# Side-chain replacements in a minibinder against ClpS

The target is the ATP-dependent Clp protease adapter protein ClpS from Leptolyngbyaceae.

Target sequence: MPTSVGTIEKTITSTVREIAPRYRVLLHNDDFNGMEYVVECLVQTVPALTVPQAIDIMMQAHNSGTGLVIICELEHAEFYCESLCSKGLTSTIEPDD

Starting binder sequence: DSPFHVIVRFLVRRGGGDSPELNRLRRRFSRRYDRRAAEAEAAARAAGRAGATEDIQRLPKALIDAFWREYERILERQAAAQ

Predicted starting complex, target first:
Amino acid sequence: MPTSVGTIEKTITSTVREIAPRYRVLLHNDDFNGMEYVVECLVQTVPALTVPQAIDIMMQAHNSGTGLVIICELEHAEFYCESLCSKGLTSTIEPDD
Amino acid sequence: DSPFHVIVRFLVRRGGGDSPELNRLRRRFSRRYDRRAAEAEAAARAAGRAGATEDIQRLPKALIDAFWREYERILERQAAAQ
Repeated sequence: MPTSVGTIEKTITSTVREIAPRYRVLLHNDDFNGMEYVVECLVQTVPALTVPQAIDIMMQAHNSGTGLVIICELEHAEFYCESLCSKGLTSTIEPDD
Repeated sequence: DSPFHVIVRFLVRRGGGDSPELNRLRRRFSRRYDRRAAEAEAAARAAGRAGATEDIQRLPKALIDAFWREYERILERQAAAQ
């Protein structure tokens, strides 16, 4: 007799949490801040970012006009966006869908 | 200056600034970047594509990743020597 219903529920619950609605934090290119300053701001503001990741984001913004900083819950996205803007960078948020 | 050159100079400053080993790494990768960028530009011209080559736009990321790996090894050796 298969009795693994409880195991299935735990797996499903974990999967649902991973796909909860999120927001994109965007960095937009600007002509006022040096590349070094942008990288430092990113790593200081968003603890999850490593230096190579911050460089990639800065390069995306430089080459394409917009770089994706992180995807996270609304409260964190608003905090990161406001913090980046307070440092003189151009940042916005939008729903991740 | 290209974004690649700016970034590798930034990383050398961050890693100590005066390290001869980091500056040798920066110079080696700057020469490698210049060579590959010139080759990609020549290939784009030969194919009749002006300003459209994806290879030139992707070049800094690939070389920055390779530079970073050697950069980390140097920093790790220097920290272990203290």

All structures and outcomes below are predictions from a structural model and have not been verified by experiment.

## Ile7Met/Leu11Met/Arg14His

In the binder's first helix, Ile7 rests against the target's Ile55, Met58 and Met59, Leu11 touches Ile55, and Arg14 forms a salt bridge with Glu40. With these replacements, the modelled interaction gets much weaker, and the binder cannot be placed reliably. Histidine is shorter than arginine and mostly uncharged, so it may fail to hold Glu40.

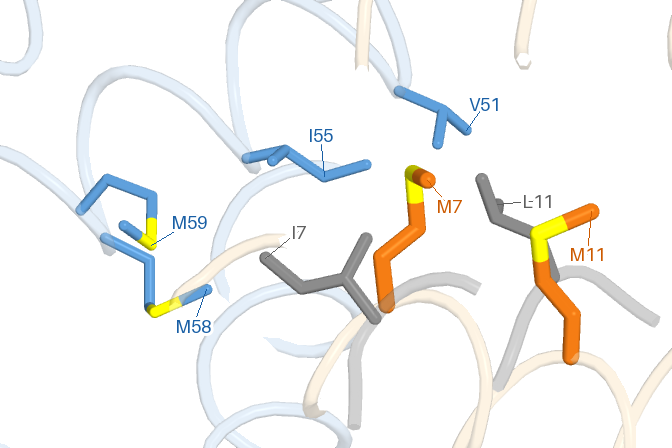
Ile7Met/Leu11Met is overlaid on the parent's pose near target Ile55, Met58 and Met59, with old side chains gray, new ones orange and target residues blue. The close-ups each come from a single predicted structure, whose polar contacts are dashed; some don't hold up in repeat predictions, and the text doesn't count them.

## Phe10Tyr/Lys61Met

Binder Phe10 lies against target Glu36, Val39 and Glu40, while Lys61, in the third helix, pairs with Asp56. The modelled interaction gets stronger, and this variant becomes the parent sequence. Tyr10 keeps the ring's contacts and adds a hydrogen bond to Glu40. Met61 trades the salt bridge for packing against Ile55, Asp56 and Met59, and binder Asp65 no longer sits near the like-charged Asp56. Either replacement could explain the gain.

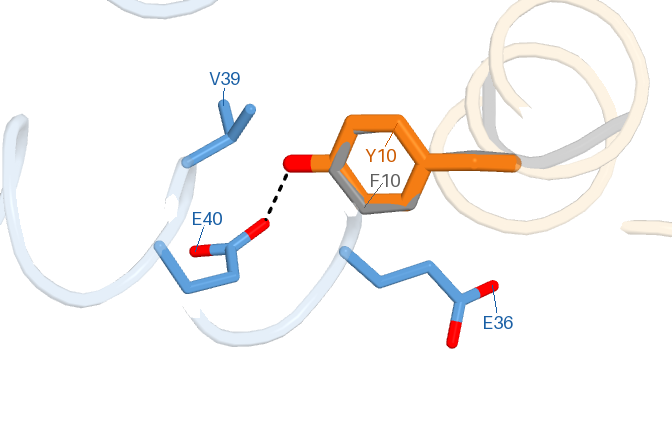
Phe10Tyr is shown with target Glu36, Val39 and Glu40.

## Ile7Met/Tyr10Gln

In the new parent, Ile7 touches target Ile55 and Met58, and Tyr10 hydrogen-bonds to Glu40. This pair makes the modelled interaction far weaker, leaving the pose uncertain. Glutamine can donate a hydrogen bond but lacks the ring that probably supports packing.

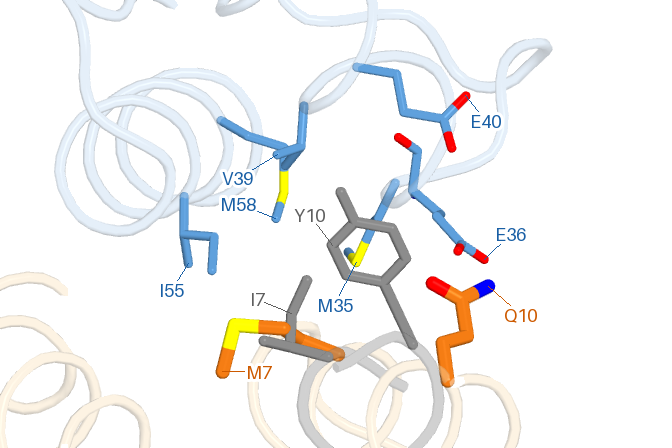
Ile7Met/Tyr10Gln is shown with target Glu36, Val39, Glu40, Ile55 and Met58.

## Arg14Met/Pro60Leu/Trp68Tyr

Binder Arg14 pairs with target Glu40, Pro60 meets Met59, and Trp68 covers Val51 and Pro52. The modelled interaction weakens greatly. Leu60 and Tyr68 keep the same partners, but Met14 makes no lasting contact. Binder Val6, Tyr10 and Leu11 also lose touch with Met35, Val39 and Ile55, respectively, suggesting that the first helix loosens without the salt bridge.

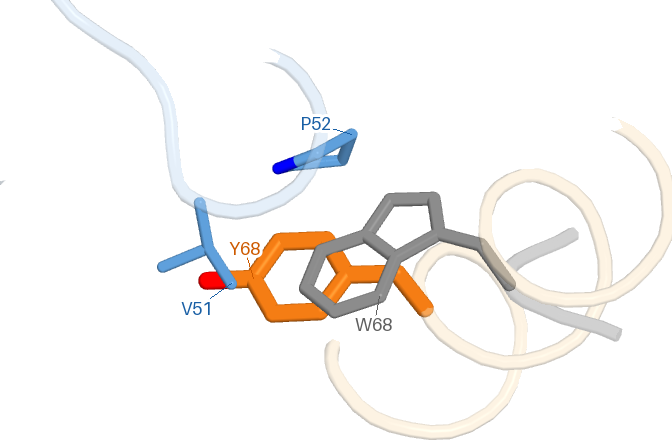
Trp68Tyr is shown with target Val51 and Pro52.

## Arg13Ser/Gln57Leu

Binder Arg13 forms a salt bridge with target Glu36, whereas Gln57 only grazes Asn63. Here the modelled interaction becomes much weaker, and no dependable pose emerges. Serine is short and neutral, making the lost charge pair a plausible cause.

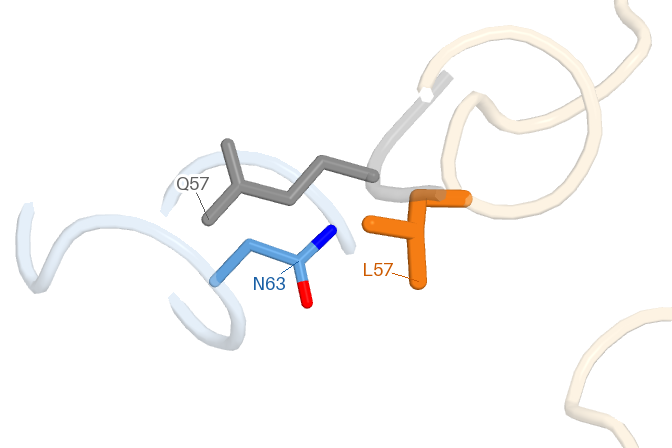
Gln57Leu is shown with target Asn63.

## Pro3Ala/Arg14Gln/Gln57Phe

Binder Pro3 nestles against target Met35, Met59 and His62, Arg14 pairs with Glu40, and Gln57 brushes Asn63. The result is a far weaker modelled interaction with no clear placement. Alanine offers less nonpolar surface than proline, and glutamine carries no charge; both may contribute.

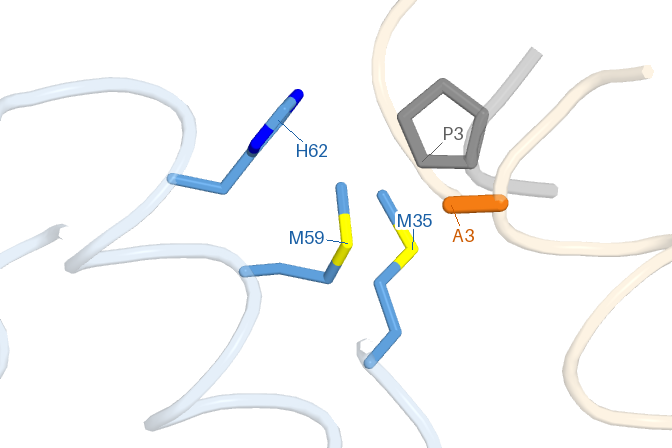
Pro3Ala is shown with target Met35, Met59 and His62.

## Ile7Phe/Leu11Ile/Trp68Tyr

Binder Ile7 and Leu11 share target Ile55, and Trp68 lies over Val51 and Pro52. The modelled interaction gets much weaker, and the arrangement is unresolved. All the new residues can pack against nonpolar groups, so shape may matter here as well as hydrophobicity.

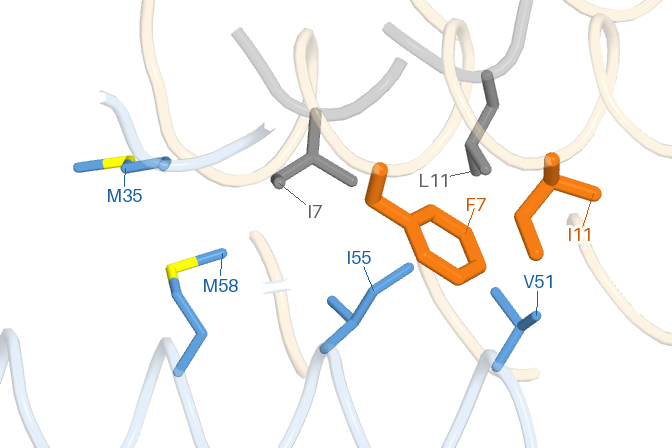
Ile7Phe/Leu11Ile is shown with target Met35, Val51, Ile55 and Met58.

## Tyr10Asn/Arg13Lys

Binder Tyr10 and Arg13 both contact target Glu36, with the tyrosine also reaching Val39 and Glu40. Replacing them weakens the modelled interaction sharply and leaves the pose in doubt. Lysine preserves the charge, so the missing ring is the likelier cause, although the replacements are not tested separately.

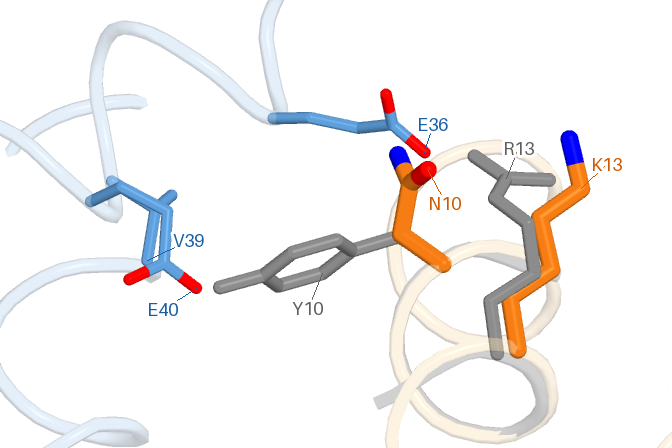
Tyr10Asn/Arg13Lys is overlaid on the parent's pose beside target Glu36, Val39 and Glu40.

## Arg13Gln/Gln57Phe/Met61Gln

Binder Arg13 pairs with target Glu36, Gln57 skims Asn63, and Met61 lies along Ile55, Asp56 and Met59. The modelled interaction is far weaker, without a trustworthy pose. The glutamines remove a charge and a nonpolar side chain, perhaps loosening both contacting helices.

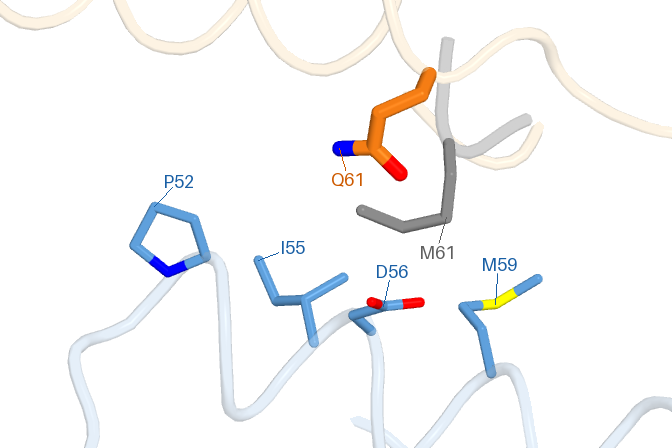
Met61Gln is overlaid on the parent's pose beside target Ile55, Asp56 and Met59.

## Tyr10Leu/Leu11Val/Met61Ser

Binder Tyr10 spans target Glu36, Val39 and Glu40, while Leu11 and Met61 both touch Ile55. Much of the modelled interaction's strength is lost, and the binder's position becomes unclear. Every new side chain is smaller, which probably leaves gaps, and leucine cannot hydrogen-bond to Glu40.

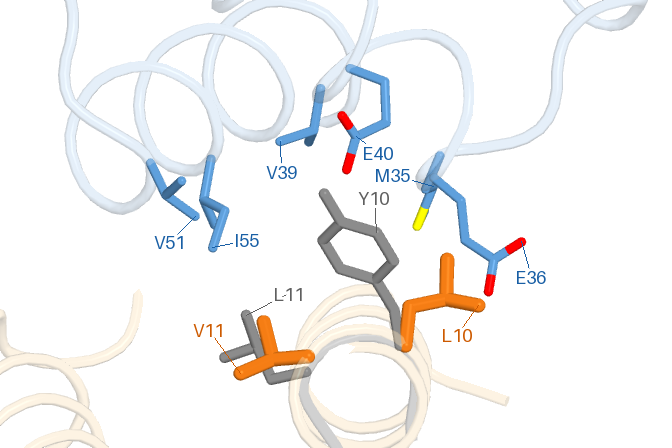
Tyr10Leu/Leu11Val is overlaid on the parent's pose near target Glu36, Val39, Glu40 and Ile55.

## Leu11Val/Gln57Tyr/Met61Phe

Binder Leu11 meets target Ile55, Gln57 lightly touches Asn63, and Met61 contacts Ile55, Asp56 and Met59. The modelled interaction gets much weaker. Tyr57 settles against Asn63, but Val11 hardly reaches Ile55, and Phe61 shifts to Met59 and Gln60. The new peripheral contacts apparently cannot compensate for poorer coverage of Ile55.

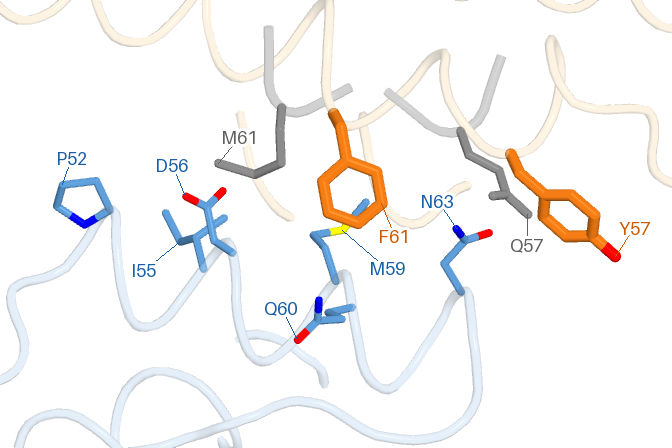
Gln57Tyr/Met61Phe is shown with target Ile55, Asp56, Met59, Gln60 and Asn63.

## Ile7Pro/Leu11Glu/Arg13Ser

Binder Ile7 and Leu11 lie against target Ile55, and Arg13 pairs with Glu36. A far weaker modelled interaction follows, with no reliable pose. Proline may kink the helix, glutamate brings charge to a nonpolar patch, and serine cannot form a salt bridge.

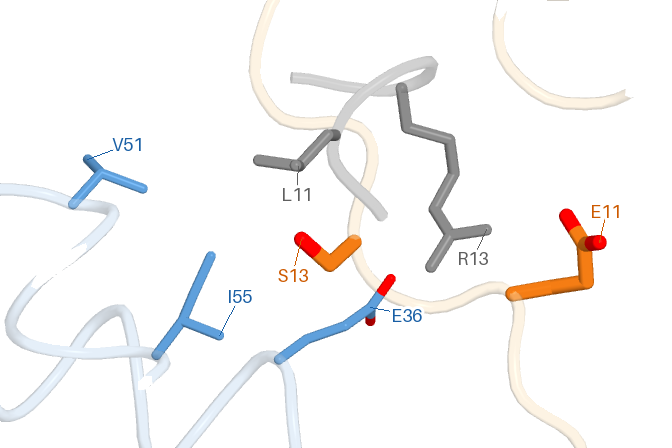
Leu11Glu/Arg13Ser is overlaid on the parent's pose near target Glu36, Val51 and Ile55.

## Tyr10Lys/Met61Asn

Binder Tyr10 contacts target Glu36, Val39 and Glu40, and Met61 contacts Ile55, Asp56 and Met59. The modelled interaction weakens greatly, and the placement is uncertain. Although lysine complements the glutamates' charge, it may not replace the ring's packing, and asparagine is shorter and more polar than methionine.

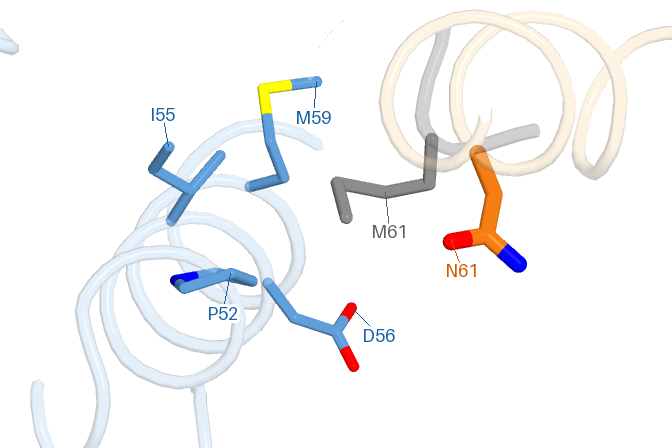
Met61Asn is overlaid on the parent's pose beside target Ile55, Asp56 and Met59.

## Ile7Val/Leu11Phe/Arg14His

Binder Ile7 touches target Ile55 and Met58, Leu11 touches Ile55, and Arg14 pairs with Glu40. With this combination the modelled interaction is much weaker and the pose ill defined. Shrinking one nonpolar residue while enlarging its neighbour need not preserve the fit, and histidine probably forfeits the salt bridge.

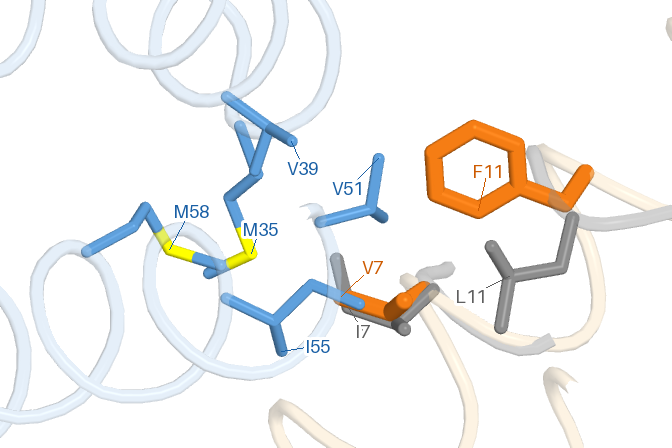
Ile7Val/Leu11Phe is shown with target Val39, Val51, Ile55 and Met58.

## Pro3Val/Ile7Thr

Binder Pro3 sits against target Met35, Met59 and His62, and Ile7 against Ile55 and Met58. The modelled interaction gets far weaker, and the binder finds no convincing position. Threonine's hydroxyl likely suits this nonpolar surface poorly, and valine may alter the start of the helix.

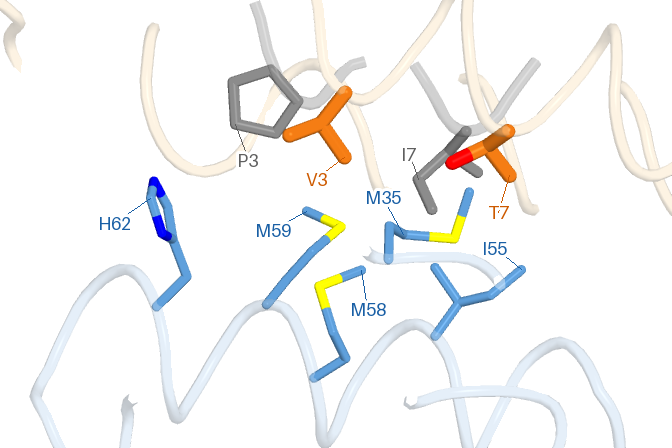
Pro3Val/Ile7Thr is shown with target Met35, Ile55, Met58, Met59 and His62.

## Phe29Trp/Pro60Glu/Met61Lys

Binder Phe29, in the second helix, has no persistent target contact. Pro60 touches target Met59, and Met61 lies along Ile55, Asp56 and Met59. The modelled interaction gets stronger, so this variant becomes the parent sequence. Lys61 restores the salt bridge to Asp56, although binder Asp65 again lies near that like charge. Glu60 only brushes Met59, and Trp29 makes no lasting target contact. The salt bridge may help, as may changes within the binder's fold, but the contacts do not settle the cause.

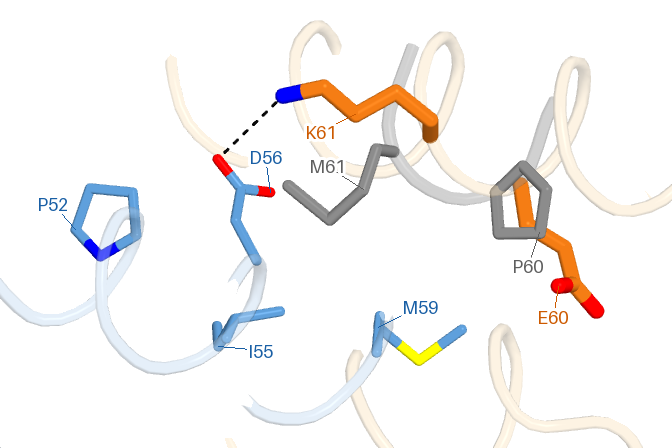
Pro60Glu/Met61Lys is shown with target Ile55, Asp56 and Met59.

## Tyr10Arg/Trp68Tyr

Binder Tyr10 still packs beside target Val39 and hydrogen-bonds to Glu40, while Trp68 covers Val51 and Pro52. The modelled interaction becomes much weaker, with no dependable pose. Positive charge again seems a poor substitute for the ring at position 10, though the smaller ring at 68 may also contribute.

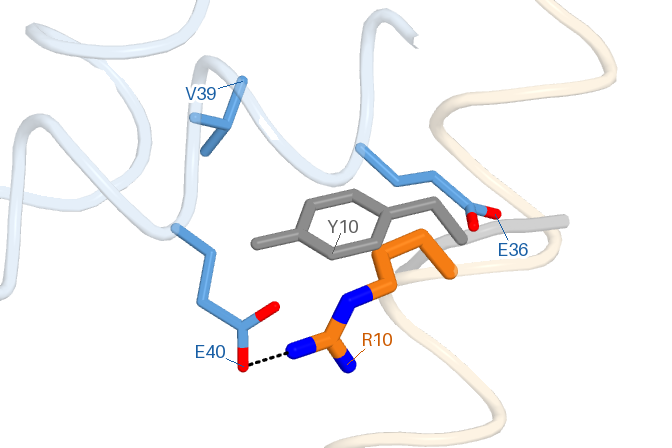
Tyr10Arg is shown with target Glu36, Val39 and Glu40.

## Ile7Val/Arg13Met/Arg14Lys

In this parent, Ile7 touches target Ile55, Met58 and Met59, while Arg13 and Arg14 pair with Glu36 and Glu40, respectively. The modelled interaction gets weaker. Lys14 keeps its salt bridge, but Met13 makes no stable contact and Val7 reaches only Ile55. New contacts from binder Pro3 to His62 and Ile64 to Met59 apparently do not offset these losses.

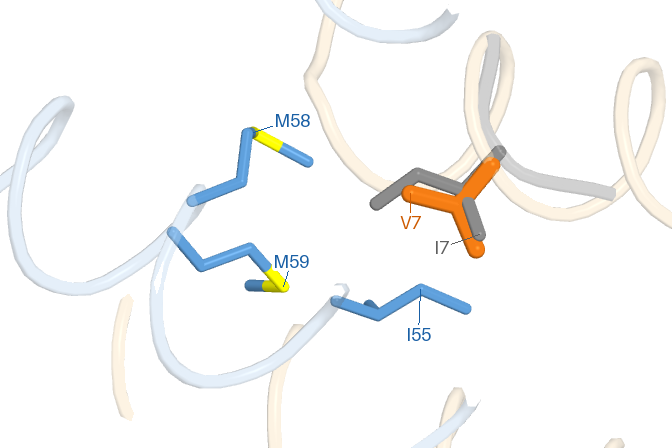
Ile7Val is shown with target Ile55, Met58 and Met59.

## The resulting design

The best design carries Phe10Tyr/Phe29Trp/Pro60Glu, with position 61 back to its original lysine. Its modelled interaction is much stronger than the starting binder's, and its interface is predicted with confidence.

Final binder sequence: DSPFHVIVRYLVRRGGGDSPELNRLRRRWSRRYDRRAAEAEAAARAAGRAGATEDIQRLEKALIDAFWREYERILERQAAAQ

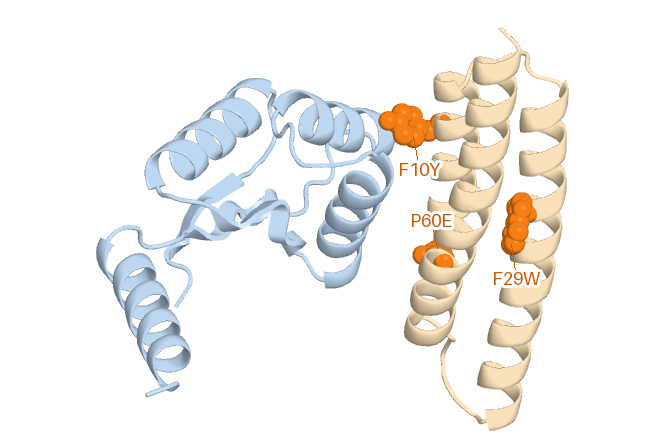
The final complex shows the target in pale blue, the binder in pale orange and side chains that differ from the start as orange spheres.

## What the predictions favor against ClpS

The predictions favor a first helix that matches both nonpolar shape and charge. Binder Pro3, Val6, Ile7 and Leu11 cover the patch formed by target Met35, Ile55, Met58 and Met59. Position 10 favors an aromatic ring, with tyrosine adding a hydrogen bond to Glu40. Positions 13 and 14 favor long, positive side chains for Glu36 and Glu40; arginine serves at both, and lysine can keep the salt bridge at 14.

On the binder's third helix, the favored arrangement places Trp68 over target Val51 and Pro52, Lys61 opposite Asp56, and Gln57 against Asn63. Methionine is also accommodated at 61.

The predictions argue against shrinking or adding polarity to positions 7 and 11, removing the ring at 10, neutralizing 13 or 14, or placing neutral polar residues at 61. Even swaps between nonpolar residues at 7 and 11 appear only in variants with weaker modelled interactions. Because every variant combines replacements, these preferences are inferred from patterns and are not established for any single position.